The target was the ribonuclease P protein component from Spirochaetota.

Target sequence: MRRSLSKKEIVKRKPEIDRVFKTGKTYACLGLKLIVSQNQLDVDRIVVIPVRHYGSAVQRNRIRRQIKEIWRNEKPRMVPGYDFAFIVYPGKVNDHTSQKKQLLALCEKAGVFLQS

Starting minibinder sequence: NPLLFSKEELGEQLEEIGAWSQEVGRELRARAARAKADGSKIIAQEANRVYARWAEIDFLFALASYYADKGRLRAMQEVIQTIRRKIREYLQ

The predicted pose of the binder on its target:
């Protein structure tokens, strides 16, 4: 199983990030927001944004990696063509299992999973 | 656009905005809850409008946080300038 995302699965360019923030639909739970926007591509992309006061640079990098890993593992079950922005706020949920539950719940609310 | 502030100055500005947004957000959520309990549709609509303005600033704060973490100082500055302009417009 692949452990990291390719550069083509990351939203990097300012106009693309700005578009997700301006046009995306927002879903939230305690400490985590998801913004989903159509990207007119044939792939899903992600950006993970721990806010500045989430913690230290080390803590922000750790949660960034954790959310990317969870999302990557769930990506095969998702409809292609969306950009996902996860915004992470200070909170009490940092472990992998709890974060996975939050991420899956938000994606379910957003209706981005493939239907059988 | 030229960089007008040092990295350290931009970091300080962003921390001030973050602290302000957290404090204001708590107060606005409390006001919205009181307006809902009051039952007036006009008061509830106004509370929702004020909350929507704050929510926009909170999203911009998250975006500025992203650019700060990536070391993209010109983009960070641009978003901070947008935040300051919107706060001024909203507070008159």
């Amino acid at each position: 199983m692949r452990r990291s995302l390719s550069k083509k699965e990351i939203v990097k360019r300012k106009p693309e990030i700005d578009r997700v923030f301006k046009t995306g639909k927002t879903y939230a739970c305690l400490g985590l927001k998801l913004i989903v926007s159509q990207n007119q591509l044939d792939v899903d992309r992600i950006v993970v944004i721990p806010v500045r006061h989430y913690g230290s640079a080390v803590q922000r990098n750790r949660i960034r990696r954790q959310i990317k890993e969870i999302w990557r593992n769930e990506k095969p079950r998702m409809v292609p063509g969306y950009d996902f922005a996860f915004i992470v706020y200070p909170g009490k949920v940092n472990d992998h299992t709890s974060q996975k539950k939050q991420l899956l719940a938000l994606c379910e609310k957003a209706g981005v999973f493939l239907q059988s | 656009n030229p960089l007008l502030f040092s990295k350290e100055e931009l970091g300080e500005q962003l921390e001030e905005i973050g602290a302000w947004s957290q404090e204001v957000g708590r107060e606005l959520r409390a006001r919205a809850a009181r307006a809902k309990a009051d039952g007036s549709k006009i008061i509830a609509q106004e509370a929702n409008r004020v909350y929507a303005r704050w929510a926009e600033i909170d999203f911009l704060f998250a975006l500025a946080s992203y650019y700060a973490d990536k070391g993209r100082l010109r983009a960070m500055q641009e978003v901070i300038q947008t935040i300051r302009r919107k706060i001024r417009e909203y507070l008159q």

All structures and binding effects described here were computed, not measured.

The first mutant carried A62S in binder helix 2, where alanine had rested against target F21 and I87. Predicted binding held steady versus the starting design, which remained the running best. The serine touched target V51 and hydrogen-bonded to the backbone of target R52, but the binder shifted, and its D58 lost links to target K33 and Y89. The gains and losses may have cancelled.

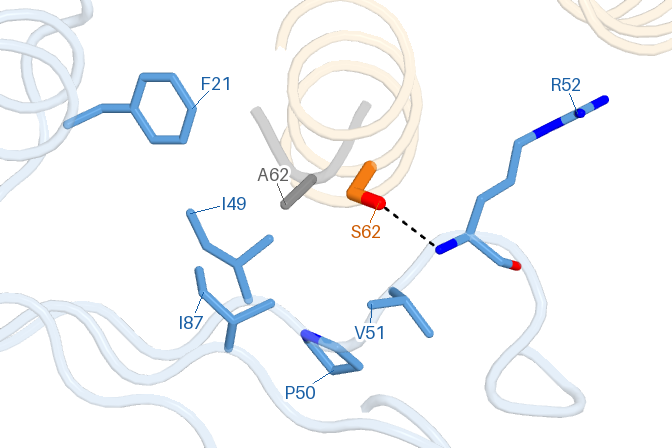
A62S near target F21, V51, R52 and I87, with the old side chain in gray, the new in orange and target residues in blue. Here and below, any dashes link polar atoms that lie close in one sampled model; the description keeps to bonds found in a majority of the models.

E15D shortened a helix 1 glutamate that had no consistent contact with the target. The result was much improved predicted binding, and this mutant became the running best. The aspartate formed a salt bridge with target R52, which gave up its bridge to binder D69, while binder F59 traded target T26 and K33 for I35. The shorter side chain probably held the same charge in a better place for the arginine.

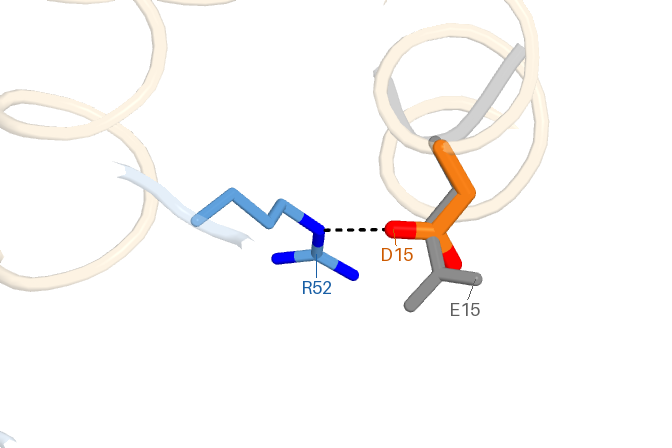
E15D beside target R52.

S65H replaced a helix 2 serine that lay against target V51 and R52 and hydrogen-bonded to the R52 backbone. For predicted binding, the change was strongly detrimental. The mutant could not be placed reliably on the target, so its contacts were unknown. A histidine ring may have been too large for a position so near the target backbone.

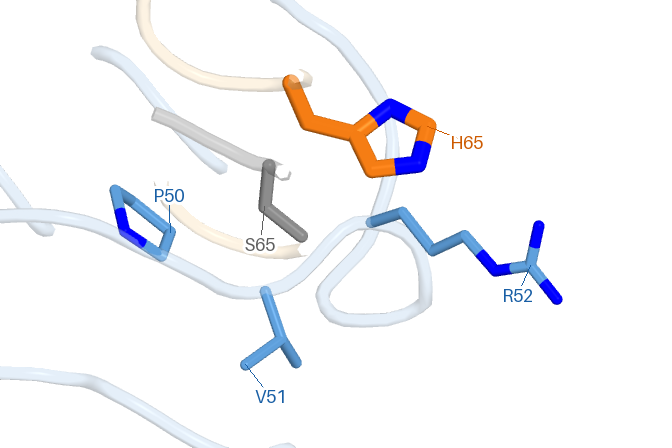
S65H with target P50, V51 and R52.

F61Y added a hydroxyl to a helix 2 ring that contacted target V51, R52 and H53. It amounted to an upgrade in modelled binding and was carried forward with E15D. Tyrosine retained those contacts and added hydrogen bonds to the backbone and side chain of target H53. The gain likely came from engaging polar groups at the edge of an already well-seated ring.

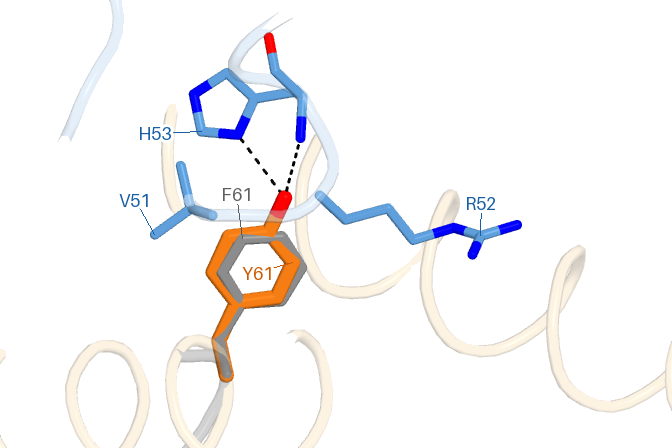
F61Y against target V51, R52 and H53.

Y66I exchanged a helix 2 tyrosine that covered target I17, V47 and I49. Predicted binding deteriorated sharply versus the running best. Of these residues, isoleucine reached only I49; the binder also moved, and its Y67 lost a hydrogen bond to target D18. A short, branched side chain apparently could not span this hydrophobic patch.

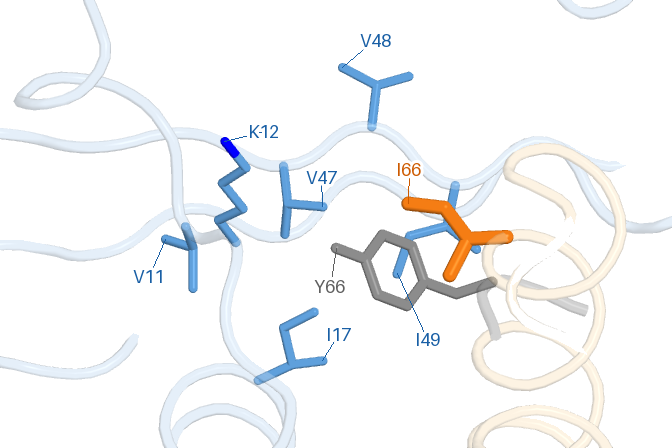
Y66I near target I17, V47 and I49.

L14W put tryptophan in helix 1, where leucine had leaned on target R52. The outcome was far poorer computed binding. No trustworthy arrangement of the complex emerged, so crowding by the large indole ring remained only a possible explanation.

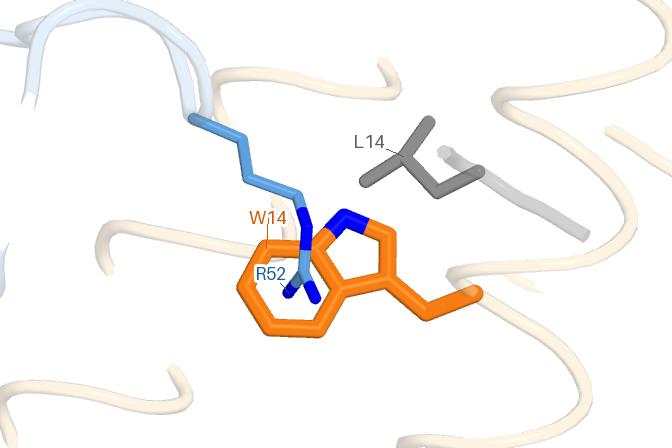
L14W beside target R52.

Q22E introduced a negative charge at a helix 1 glutamine that touched and hydrogen-bonded to target H53. As far as predicted binding went, the change was neutral, and it was not retained. Glutamate only grazed the histidine, suggesting that the original hydrogen bond contributed little, perhaps because binder Y61 also held that residue.

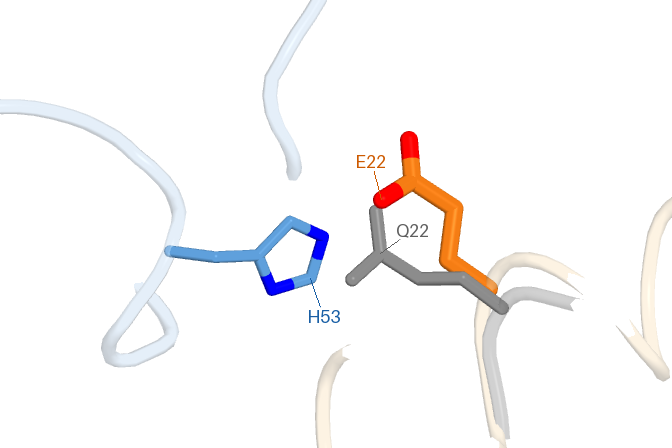
Q22E next to target H53.

A62I enlarged the helix 2 alanine, which in the running best contacted target I87. This was a large downgrade in predicted binding. Isoleucine touched target F21, I49 and I87, but binder D58 lost its hydrogen bond to target Y89. Since serine had been tolerated despite losing that bond too, excess bulk in a tight space seemed the likelier cause.

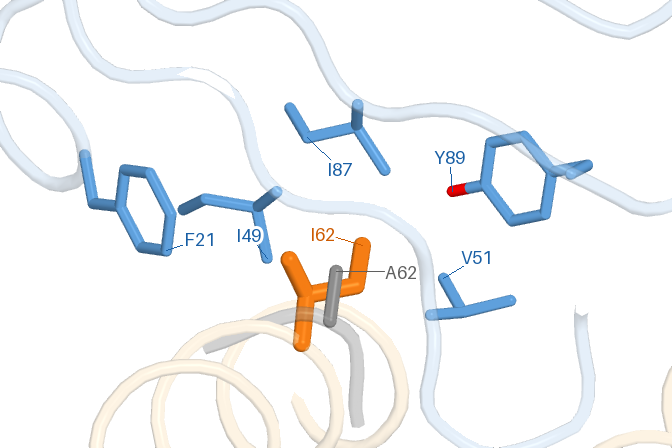
A62I among target F21, I49, I87 and Y89.

L14F placed a phenyl ring at the helix 1 leucine that met target R52. Modelled binding fell far below that of the running best. Phenylalanine still touched the arginine, but binder D15 lost its salt bridge there and binder Q22 parted from target H53. Together with L14W, this suggested that aromatic bulk here disturbed the seating of helix 1.

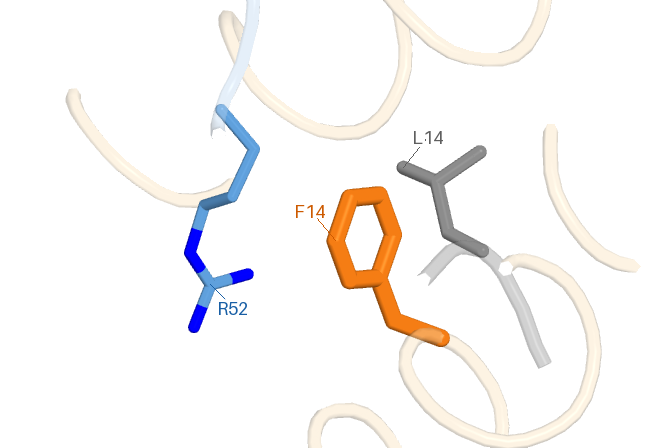
L14F beside target R52.

D58W replaced a helix 2 aspartate that hydrogen-bonded to target Y89. On balance, predicted binding was unaffected, and aspartate stayed. Tryptophan spread across target K33, V51, I87 and Y89, and this broad packing may have compensated for the missing hydrogen bond.

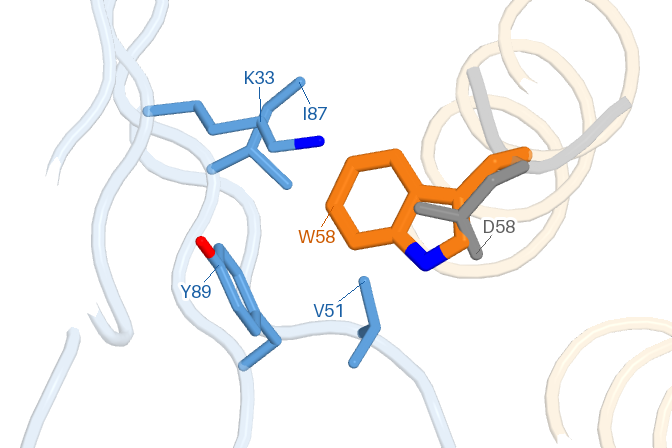
D58W with target K33, V51, I87 and Y89.

G11E added an acidic side chain in helix 1, where glycine had only brushed target R52. For computed binding, the change was neutral and was set aside. Glutamate lay along the arginine and formed a salt bridge with it, while binder Y61 gained a hydrogen bond to its backbone. With binder D15 already paired to that charge, another acid may have had little to add.

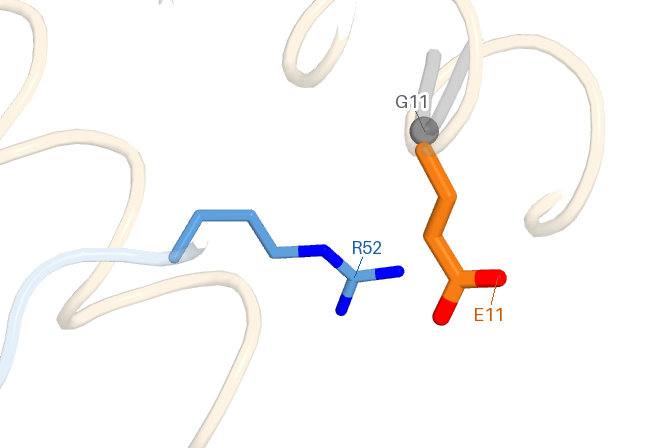
G11E next to target R52.

D58Y substituted tyrosine for the helix 2 aspartate bonded to target Y89. It represented a downgrade in predicted binding. The ring contacted target H53 and Y89, the aspartate's hydrogen bond disappeared, and binder Q22 lost its own to H53. Unlike tryptophan, tyrosine did not reach target V51 or I87, so it probably recovered too little through packing.

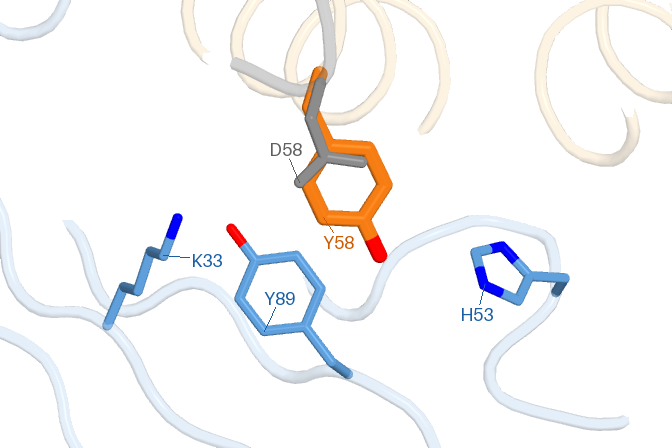
D58Y near target K33, H53 and Y89.

F59N put a small amide in helix 2, where phenylalanine had contacted target F21, I35 and I87. Predicted binding improved over the running best, and the change joined E15D and F61Y. Asparagine still touched target F21 and I35 and added hydrogen bonds to target T26 and K33. It appeared to suit a site where hydrophobic and polar surfaces met.

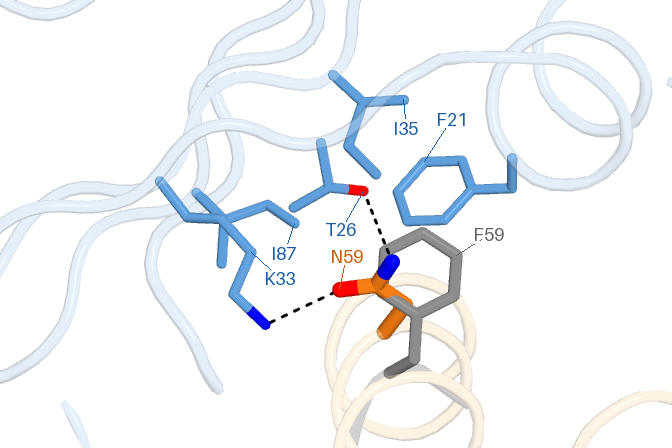
F59N among target F21, T26, K33, I35 and I87.

L63F enlarged a helix 2 leucine that sat against target F21. The net effect was poorer modelled binding. Phenylalanine reached target I17 and D18 as well as F21, but binder N59 lost its hydrogen bond to target T26. That loss, or the cost of a nonpolar ring beside an acid, may have outweighed the added packing.

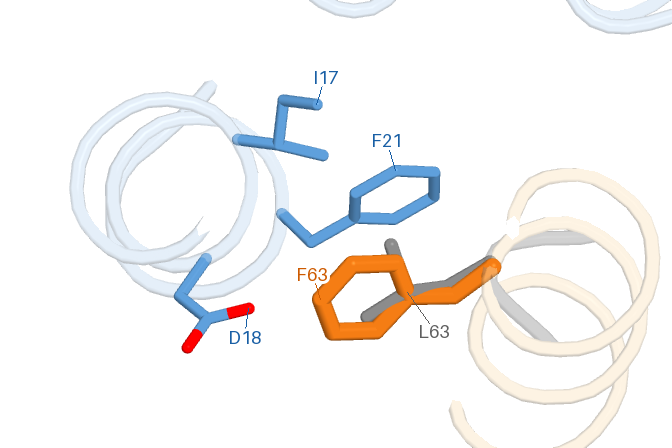
L63F with target I17, D18 and F21.

N59W replaced the helix 2 asparagine that touched target F21 and I35 and bonded to target T26 and K33. In terms of predicted binding, it was highly detrimental. Tryptophan kept only the F21 contact and made neither hydrogen bond. As both aromatic residues fared worse than asparagine, the site seemed to prefer a compact polar group.

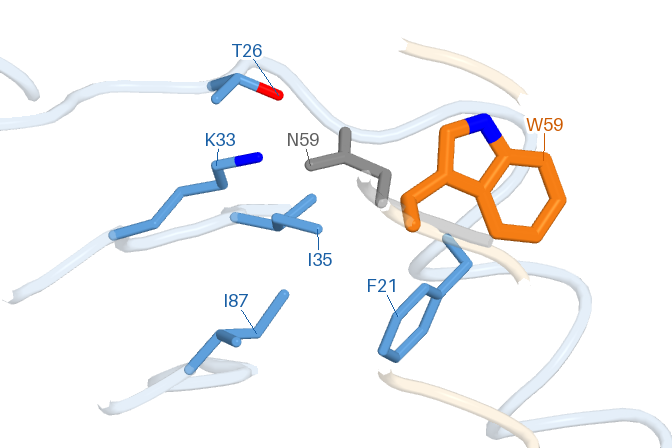
N59W near target F21, T26, K33 and I35.

A75K introduced a positive charge in helix 3, where alanine had adjoined target K14. It counted as a neutral change for predicted binding and was not kept. The new lysine formed a salt bridge with target D18, but binder Y67 and E78 lost hold of target K14, and binder R72 lost its hydrogen bond to the backbone of target K12. One set of interactions seemingly replaced another of similar value.

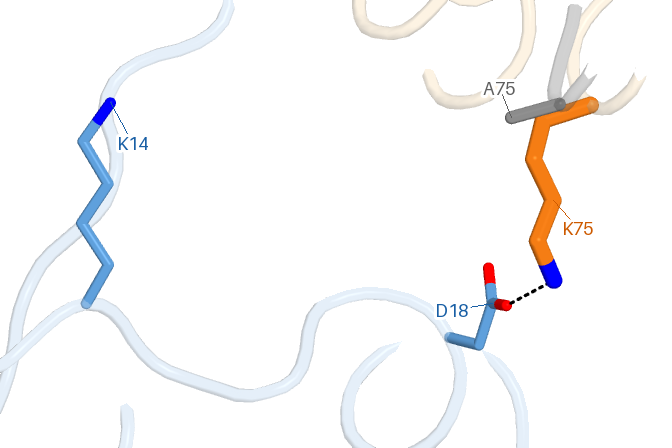
A75K with target K14 and D18.

D69E lengthened a helix 2 aspartate that formed salt bridges with target R60 and R64. Computed binding stayed level with the running best, which kept its aspartate. Glutamate preserved both bridges, suggesting that these flexible arginines could accommodate an acid of either length.

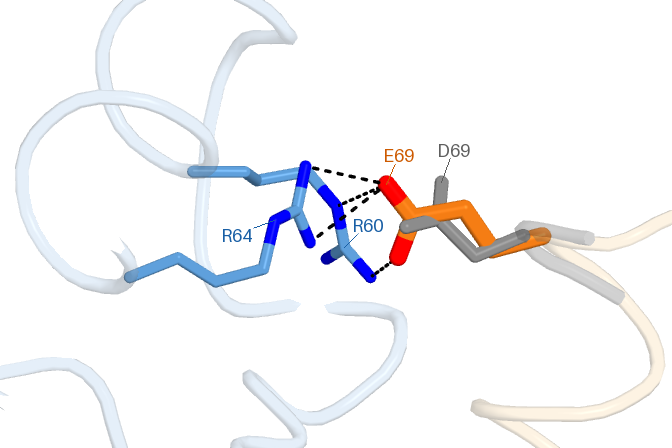
D69E facing target R60 and R64.

D58Y was then made in the design carrying F59N, where the helix 2 aspartate bridged to target K33 and both touched and hydrogen-bonded to target Y89. The result was poorer predicted binding. Tyrosine again lay against target H53 and Y89 without replacing the polar links, and binder N59 lost its hydrogen bond to target T26. As before, the ring's packing probably fell short of repaying those losses.

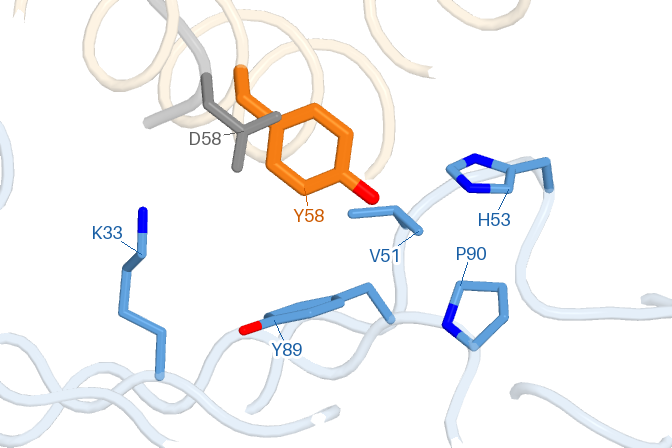
D58Y with target K33, V51, H53 and Y89.

The best design overall combined E15D, F61Y and F59N. It was predicted to bind far better than the starting design, and its interface was modelled with confidence.

Final sequence: NPLLFSKEELGEQLDEIGAWSQEVGRELRARAARAKADGSKIIAQEANRVYARWAEIDNLYALASYYADKGRLRAMQEVIQTIRRKIREYLQ

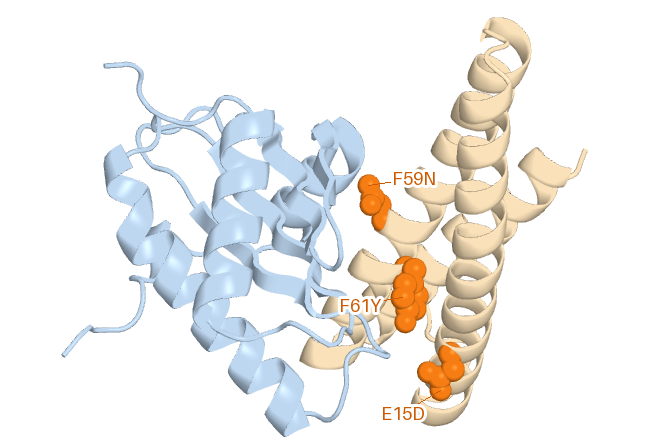
The final complex, with the target in pale blue, the binder in pale orange and the side chains from E15D, F59N and F61Y as orange spheres.

The predictions favored an interface carried mainly by binder helix 2. Tyrosine suited position 66, over target I17, V47 and I49, and position 61, where it combined packing with hydrogen bonds to target H53. Asparagine was preferred at 59, within reach of target T26 and K33. Positions 62 and 65 called for small side chains, and leucine sufficed at 63 against target F21. Acids matched the target's basic residues: aspartate at 15 in helix 1 for R52, either acid at 69 for R60 and R64, and aspartate at 58 for K33, although tryptophan was tolerated there.

The predictions disfavored aromatic rings at binder positions 14, 59 and 63, tyrosine at 58, histidine at 65 and isoleucine at 62 or 66. New salt bridges from positions 11 and 75 brought no net benefit. Overall, the modelled target rewarded well-placed polar groups that preserved the surrounding packing more than it rewarded added bulk.